# Designing a nanobody against a mite fatty acid-binding protein

Target, a fatty acid-binding protein from Acariformes: MVQFEGKYQLESSENFDEFLKELGVGFILRNLAKTTKPTIEVVKDGDYWVIKTHTSLKTTEIRFKIDEEFDESRMDGKTVKTVVVMDGDNTMVQTQKGDKEVKIIREFSETHLKTTCIVGEITSVRVYKRSV

Starting nanobody: QVKLQESGGGLVQPGESLTLSCAVSVRLDNFLLLGWYRQAPGKQREMVASILINGVTYYLDSVKGRFTVSRDNTKNTVKLQMNSLKPEDTAIYYCNAGDENGELYRNYWGQGTQVTVSS

Predicted complex (target, then binder):
Amino acid sequence: MVQFEGKYQLESSENFDEFLKELGVGFILRNLAKTTKPTIEVVKDGDYWVIKTHTSLKTTEIRFKIDEEFDESRMDGKTVKTVVVMDGDNTMVQTQKGDKEVKIIREFSETHLKTTCIVGEITSVRVYKRSV
Amino acid sequence: QVKLQESGGGLVQPGESLTLSCAVSVRLDNFLLLGWYRQAPGKQREMVASILINGVTYYLDSVKGRFTVSRDNTKNTVKLQMNSLKPEDTAIYYCNAGDENGELYRNYWGQGTQVTVSS
Repeated sequence: MVQFEGKYQLESSENFDEFLKELGVGFILRNLAKTTKPTIEVVKDGDYWVIKTHTSLKTTEIRFKIDEEFDESRMDGKTVKTVVVMDGDNTMVQTQKGDKEVKIIREFSETHLKTTCIVGEITSVRVYKRSV
Repeated sequence: QVKLQESGGGLVQPGESLTLSCAVSVRLDNFLLLGWYRQAPGKQREMVASILINGVTYYLDSVKGRFTVSRDNTKNTVKLQMNSLKPEDTAIYYCNAGDENGELYRNYWGQGTQVTVSS
């Protein structure tokens, strides 16, 4: 079983601008995202997983239990049901259920975190290097 | 649920000023970017003025020097001071708040307020 907990630094990003554009993200935030190299921090807190995203401007997080739906804020200001499930022993699959379904597939290894973000026909792949 | 409510629109003559206000139902420091967009009939919505959580501002070139965006964290309001208004500023003005959660970005929109500058 691979260790999920750790810190991961953005190493590569493909098609993220198109993913954000499909979600209706404005030009300012998309430009900021192009130059931002976030650090992802994964922590286990009892039965909860916490995934934090650190940037120079802000730290945000999601907090969840595997297989339990939770409420997550959506771009249109509505709360959507979200669930994270395990796929095999190294992959977390997050699904946001709403008018536009968004899937985030996080594949963990000893050295990297590969994140695949999907909305409609748009796929973005972002790879993070484990730093601790 | 996040709610944005604009006010302050109206009909004015060229050269006059208006102040738009946006009441936000949650703390403003929940958002990475706050600002104003506008949409004129038959045109696409365009960014007018925005302010980052760290205070950095962005303006549409045609409004630079005339418009000022500001935020009041104690009143949870975002304001747009519009001076020297021109007929081409006629549009519906929308308050916008943007944020990120993990690898997703979120936008919230108000219902809009009409600004009409007579020709």

Both chains are numbered sequentially, without an antibody numbering scheme. The target site includes a hydrophobic helical patch (Phe16, Phe19, Leu20, Ile28, Leu29), strands bearing polar residues (Thr53, Lys58, Thr60, Glu72, Arg74), and loops around Gly26, Leu57 and Met75. The nanobody starts with its CDR1 and CDR2 loops against target Ile28, Leu29 and Leu57, while CDR3 reaches both helices and strands.

All structures and binding outcomes here are computational estimates, and none has been measured. Each mutant is built on and compared with the current lead, initially the starting nanobody.

## Asn30→Tyr, Asn54→Trp and Asp99→Phe

Binder Asn30 makes a backbone hydrogen bond to target Lys58, Asp99 forms a salt bridge with that lysine, and Asn54 touches target Leu57. With all three made aromatic, predicted affinity falls sharply. No reliable pose emerges, so the lost charge and added bulk are only possible causes.

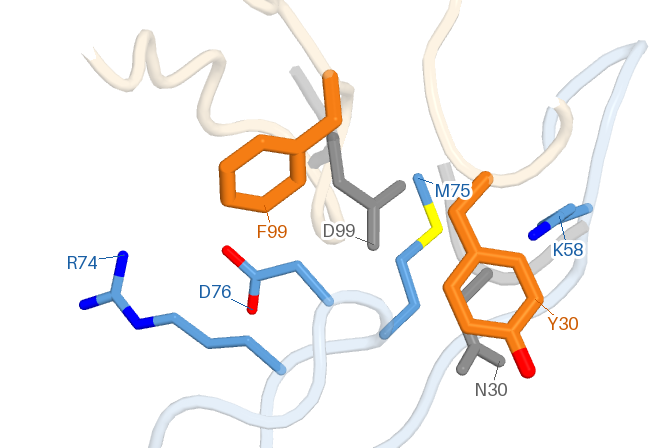
Asp99→Phe and Asn30→Tyr, with old side chains gray, new ones orange, and target Lys58, Arg74, Met75 and Asp76 blue. Each close-up shows one of several predicted models, with close polar atoms joined by dashes; the text goes by what most predictions agree on, which may be fewer bonds.

## Asn30→Tyr and Tyr105→Ile

The same swap at binder Asn30, beside target Lys58, joins one at Tyr105, which lies against target Phe16, Leu20, Val25 and Leu29. Predicted affinity is about unchanged, and the lead stays.

Tyr30 keeps the backbone bond and adds target Met75 and Asp76, while Ile105 meets target Phe19, Leu20 and Leu23. The patch seems to accept another hydrophobic side chain, though the swaps could offset each other.

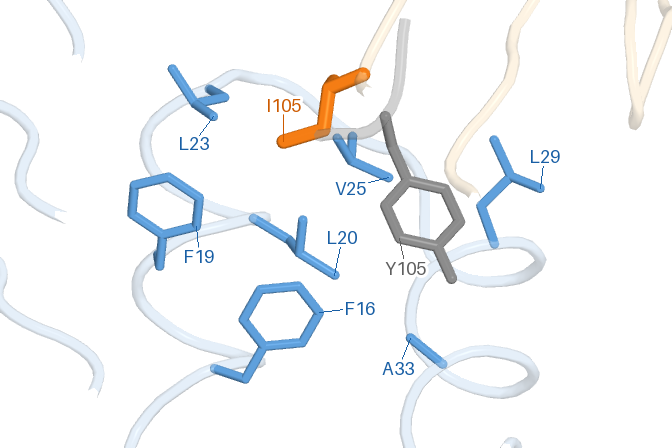
Tyr105→Ile among target Phe16, Phe19, Leu20, Leu23 and Leu29.

## Gly102→Ser

In CDR3, Gly102 only grazes target Thr53 and Thr60. Serine is expected neither to help nor to hurt, and is not kept. It hydrogen-bonds with target Ile51 and Thr53 and touches Ile62, so a small side chain apparently fits without adding net benefit.

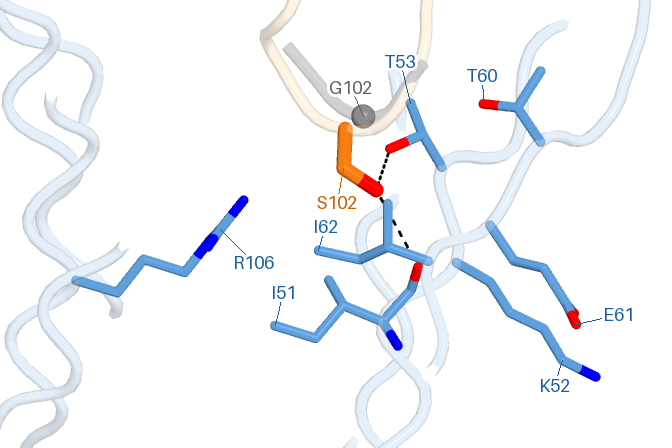
Gly102→Ser near target Ile51, Thr53, Thr60 and Ile62.

## Arg106→Asn

Binder Arg106 rests against target Arg74. With asparagine, predicted affinity holds level and the lead is unchanged. Asn106 touches the same residue, suggesting that the long, positive side chain is dispensable.

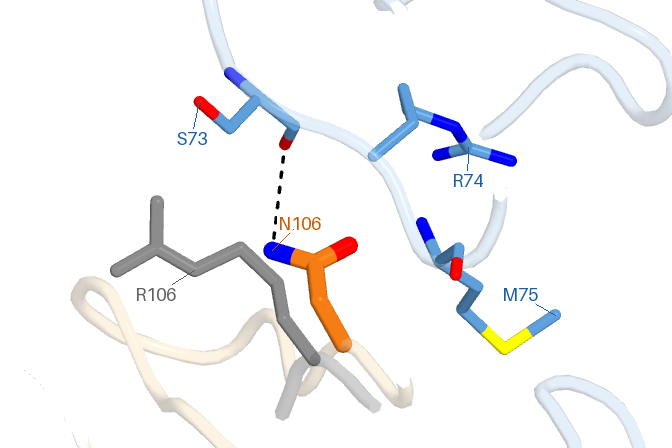
Binder Arg106→Asn beside target Ser73, Arg74 and Met75.

## Tyr105→Asp

Binder Tyr105, on the target's helical patch, now changes alone. This mutant is less likely to bind, by the model. Its pose is uncertain, but burying a carboxylate among hydrophobic side chains would probably cost hydration with little in return.

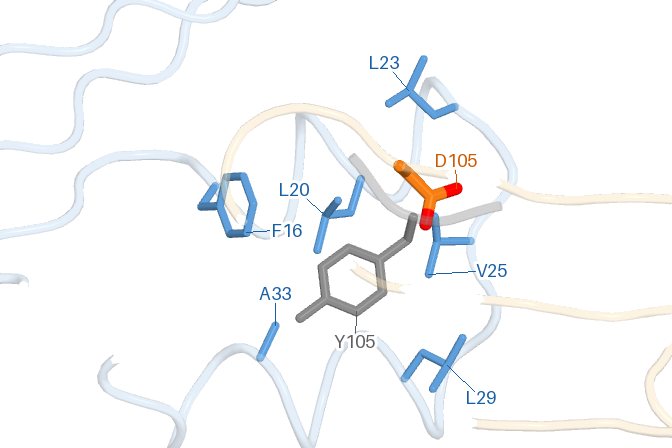
Tyr105→Asp with target Phe16, Leu20, Val25 and Leu29.

## Asn30→Tyr, Leu33→Asn and Glu100→Leu

In CDR1, Asn30 bonds to target Lys58 and Leu33 touches target Ile28 and Leu29. In CDR3, Glu100 hardly reaches target Thr60. Predicted affinity rises, and this triple mutant becomes the current lead.

Tyr30 adds target Met75, Asn33 keeps both neighbours, and Leu100 settles against target Thr60. Framework Tyr37 also gains a hydrogen bond to the backbone of target Phe27. Better nonpolar packing may explain the gain, but no single swap can be credited.

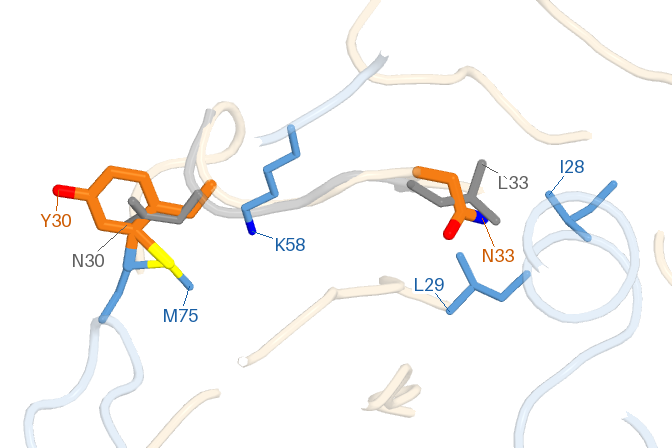
Leu33→Asn and Asn30→Tyr with target Ile28, Leu29, Lys58 and Met75.

## Tyr30→Thr, Leu52→Tyr and Asn101→Ala

Binder Tyr30 contacts target Lys58 and Met75, Leu52 in CDR2 brushes target Ile28 and Leu57, and Asn101 hydrogen-bonds to the backbone of target Ser73. Together, the swaps are expected to hurt badly.

The pose shifts. Tyr52 meets target Ile28, but Thr30 loses target Met75 and Ala101 loses the hydrogen bond. Binder Tyr37 gives up its bond too, so the damage may be spread across the interface.

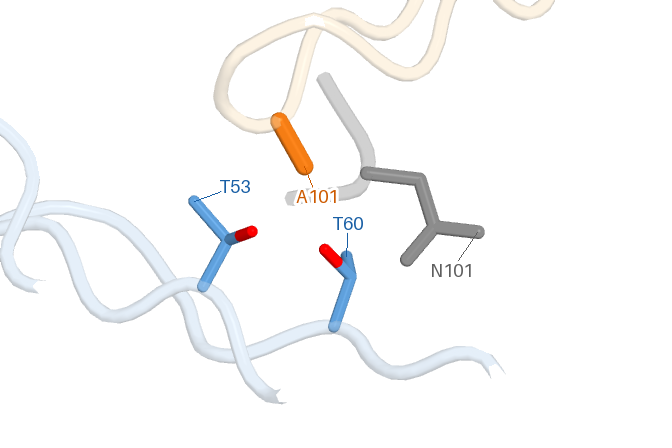
Asn101→Ala near target Thr53 and Thr60, with the old binder overlaid on the new pose.

## Asn101→Arg, Glu103→Leu and Tyr108→Ser

Binder Asn101 bonds to target Ser73, and Tyr108 leans on target Arg74. Binder Glu103 touches target Ile40, forms a salt bridge with target Arg106 and hydrogen-bonds to target Tyr128. Predicted affinity is much the same, so the lead stands.

In a shifted pose, Arg101 makes little contact, Ser108 meets target Met75, and Leu103 finds target Phe16, Phe19 and Ile104. Hydrophobic packing may compensate for the lost polar bonds.

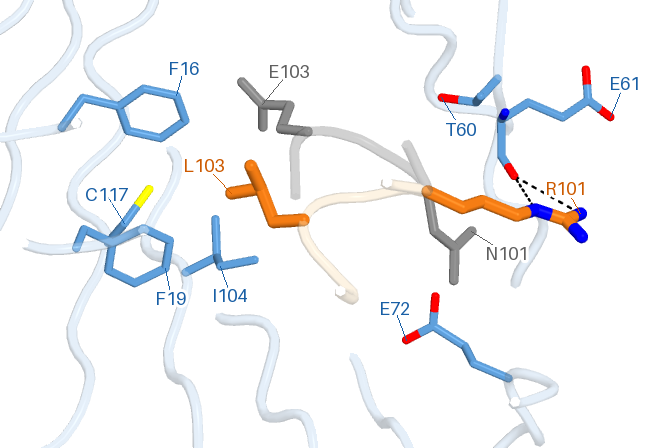
Glu103→Leu and Asn101→Arg with target Phe16, Phe19, Thr60, Glu72 and Ile104.

## Leu32→Phe and Leu100→Asn

Binder Leu32 sits among target Leu29, Leu57 and Lys58, while Leu100 covers target Thr60. Predicted affinity is far lower after these swaps. With no dependable pose, crowding at position 32 and lost nonpolar contact at 100 remain guesses.

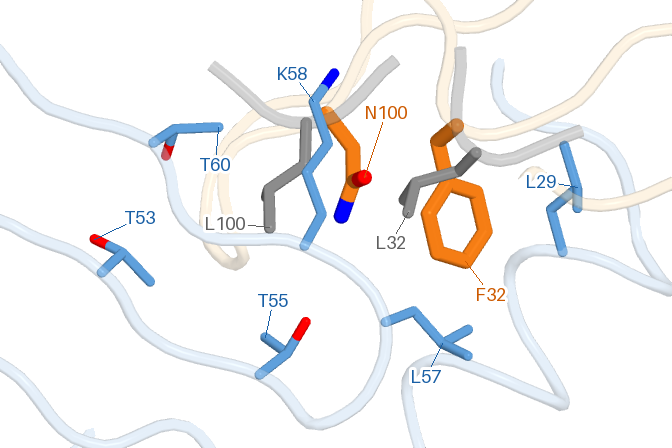
Binder Leu32→Phe and Leu100→Asn with target Leu29, Leu57, Lys58 and Thr60.

## Asn107→Asp

In CDR3, Asn107 touches target Val25 and hydrogen-bonds to the backbone of target Gly26. Aspartate is expected to help, and this mutant becomes the current lead.

Asp107 keeps the bond and now touches target Leu29, which binder Asn33 releases. A plausible reason is that a carboxylate accepts a backbone hydrogen bond more strongly than a similarly sized amide, especially near the start of a helix.

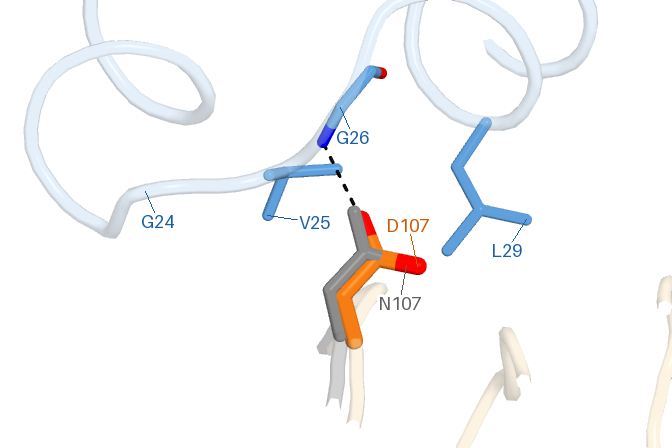
Asn107→Asp beside target Gly24, Val25, Gly26 and Leu29.

## Asp99→Tyr and Gly102→Asp

Binder Asp99 now forms salt bridges with target Lys58 and Arg74, and Gly102 makes backbone hydrogen bonds to target Thr53 and Thr60. With both swapped, predicted affinity falls.

Tyr99 trades its salt bridges for contact with target Met75. Asp102 bonds with target Gln94, Gln96 and Arg106, but lies near the target's negative Glu72. Repulsion and the lost bridges may outweigh the new bonds.

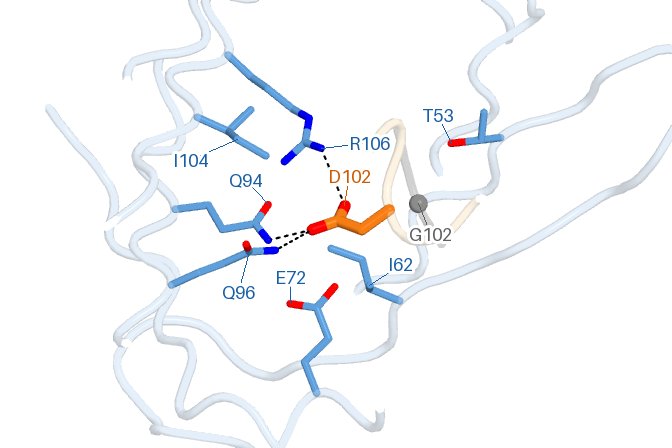
Gly102→Asp among target Ile62, Glu72, Gln94, Gln96 and Arg106.

## Gly102→His and Glu103→Asp

Binder Gly102 bonds to the two target threonines, and Glu103 reaches target Ile40, Arg106 and Tyr128. The double mutant is less likely to bind, by the model.

His102 touches target Ile62 and keeps the bond to Thr60 but loses the one to Thr53. Asp103 merely skims target Thr53, apparently too short to reach the glutamate's partners. Either swap could be responsible.

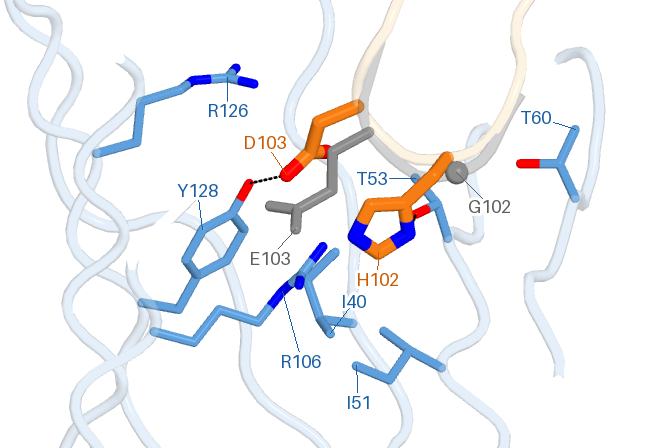
Glu103→Asp and Gly102→His with target Ile40, Thr53, Thr60, Arg106 and Tyr128.

## Leu104→Tyr and Tyr108→His

Binder Leu104 nestles against target Phe19 and Ile104, and Tyr108 against target Arg74. Predicted affinity falls steeply with this pair.

Tyr104 reaches more hydrophobic residues and hydrogen-bonds to target Gln96, yet His108 nearly loses target Arg74 and binder Glu103 loses target Tyr128. The larger ring at 104 may disturb its neighbours, although the contacts alone do not explain so large a drop.

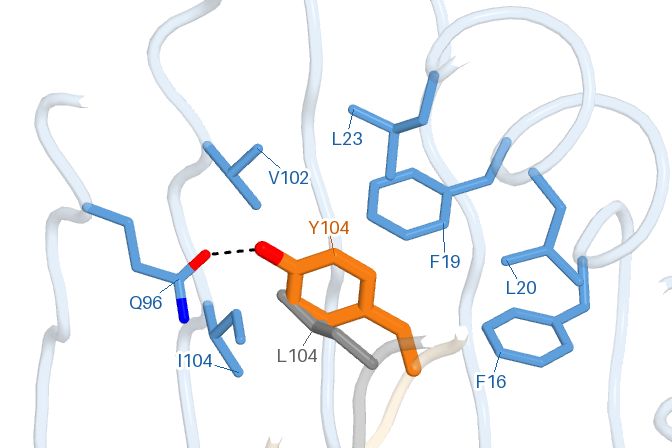
Binder Leu104→Tyr among target Phe16, Phe19, Gln96, Val102 and Ile104.

## Leu100→Ile, Asp107→Tyr and Tyr108→Leu

Binder Leu100 contacts target Thr60, Asp107 meets target Gly26 and Leu29, and Tyr108 touches target Arg74. These swaps are expected to hurt.

Ile100 moves to target Leu29 and Leu108 to target Asp76, while Tyr107 retains its hydrogen bond. Binder Tyr37 loses its bonds to the backbone of target Phe27 and Ile28, suggesting that CDR3 changes can loosen contacts elsewhere.

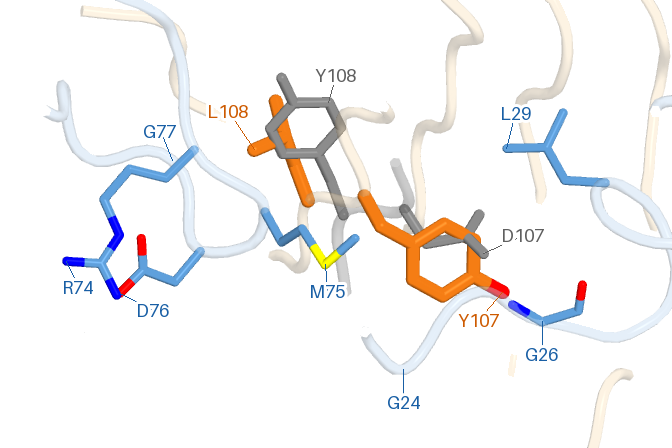
Asp107→Tyr and Tyr108→Leu with target Gly26, Leu29, Arg74 and Asp76.

## Asn101→Tyr and Arg106→Asn

Binder Asn101 now sits loosely near target Thr60, Glu61 and residues 72–74, while binder Arg106 lies close to the like charge of target Arg74. Predicted affinity is higher, and the mutant becomes the current lead.

Tyr101 lies against target Ile62 and Glu72, and Asn106 makes little contact. Binder Val2 and Tyr108 gain hydrogen bonds to the backbone of target Met75, though Glu103 loses target Tyr128. New packing and reduced repulsion may both contribute: Arg106→Asn alone is neutral, but that comparison uses the starting nanobody.

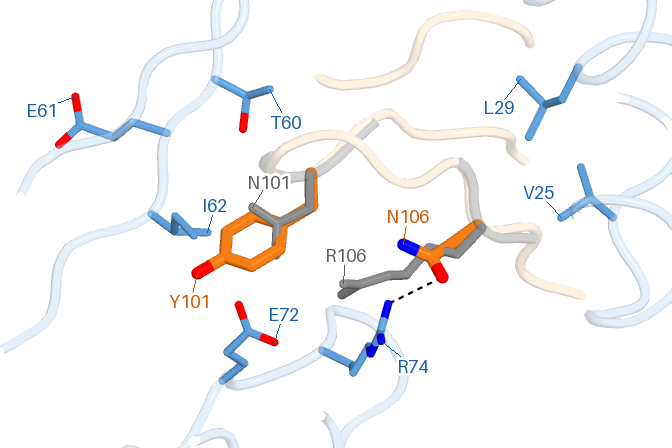
Binder Asn101→Tyr and Arg106→Asn with target Leu29, Ile62, Glu72 and Arg74.

## The final design and what the target wants

The last lead is the best overall: QVKLQESGGGLVQPGESLTLSCAVSVRLDYFLNLGWYRQAPGKQREMVASILINGVTYYLDSVKGRFTVSRDNTKNTVKLQMNSLKPEDTAIYYCNAGDLYGELYNDYWGQGTQVTVSS

It carries Asn30→Tyr, Leu33→Asn, Glu100→Leu, Asn101→Tyr, Arg106→Asn and Asn107→Asp. Its predicted affinity is far higher than the starting nanobody's, and its interface is modelled with confidence.

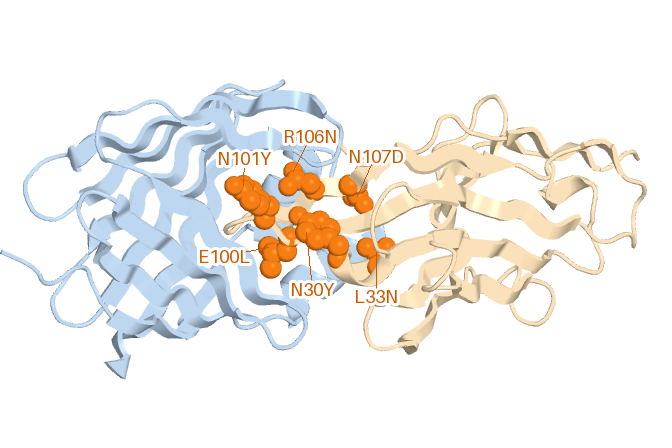
The final complex, with the target pale blue, the binder pale orange and side chains that differ from the start as orange spheres.

The predictions favor hydrophobic binder side chains against the target's helices: Leu32, Leu104 and Tyr105, with isoleucine apparently tolerated at 105. They also favor a design in which Leu100 and Tyr101 cover the strands and Tyr30 and Tyr108 meet target Met75, although none of these four is tested alone.

Acidic binder residues are favored where they have partners: Asp99 with target Lys58, Glu103 with target Arg106, and Asp107 with the backbone of target Gly26. Asp107 is the only gain traced to a single swap, and position 103 may also accept leucine. A small, neutral residue suits binder position 102, and 106 needs no positive charge.

The clearest thing to avoid is aspartate at binder position 105. Mutants with several swaps also argue, less directly, against aromatics at 32, 99 and 104, bulk or charge at 102, and a shorter acid at 103. Extra contacts do not by themselves raise predicted affinity, particularly when they displace existing ones.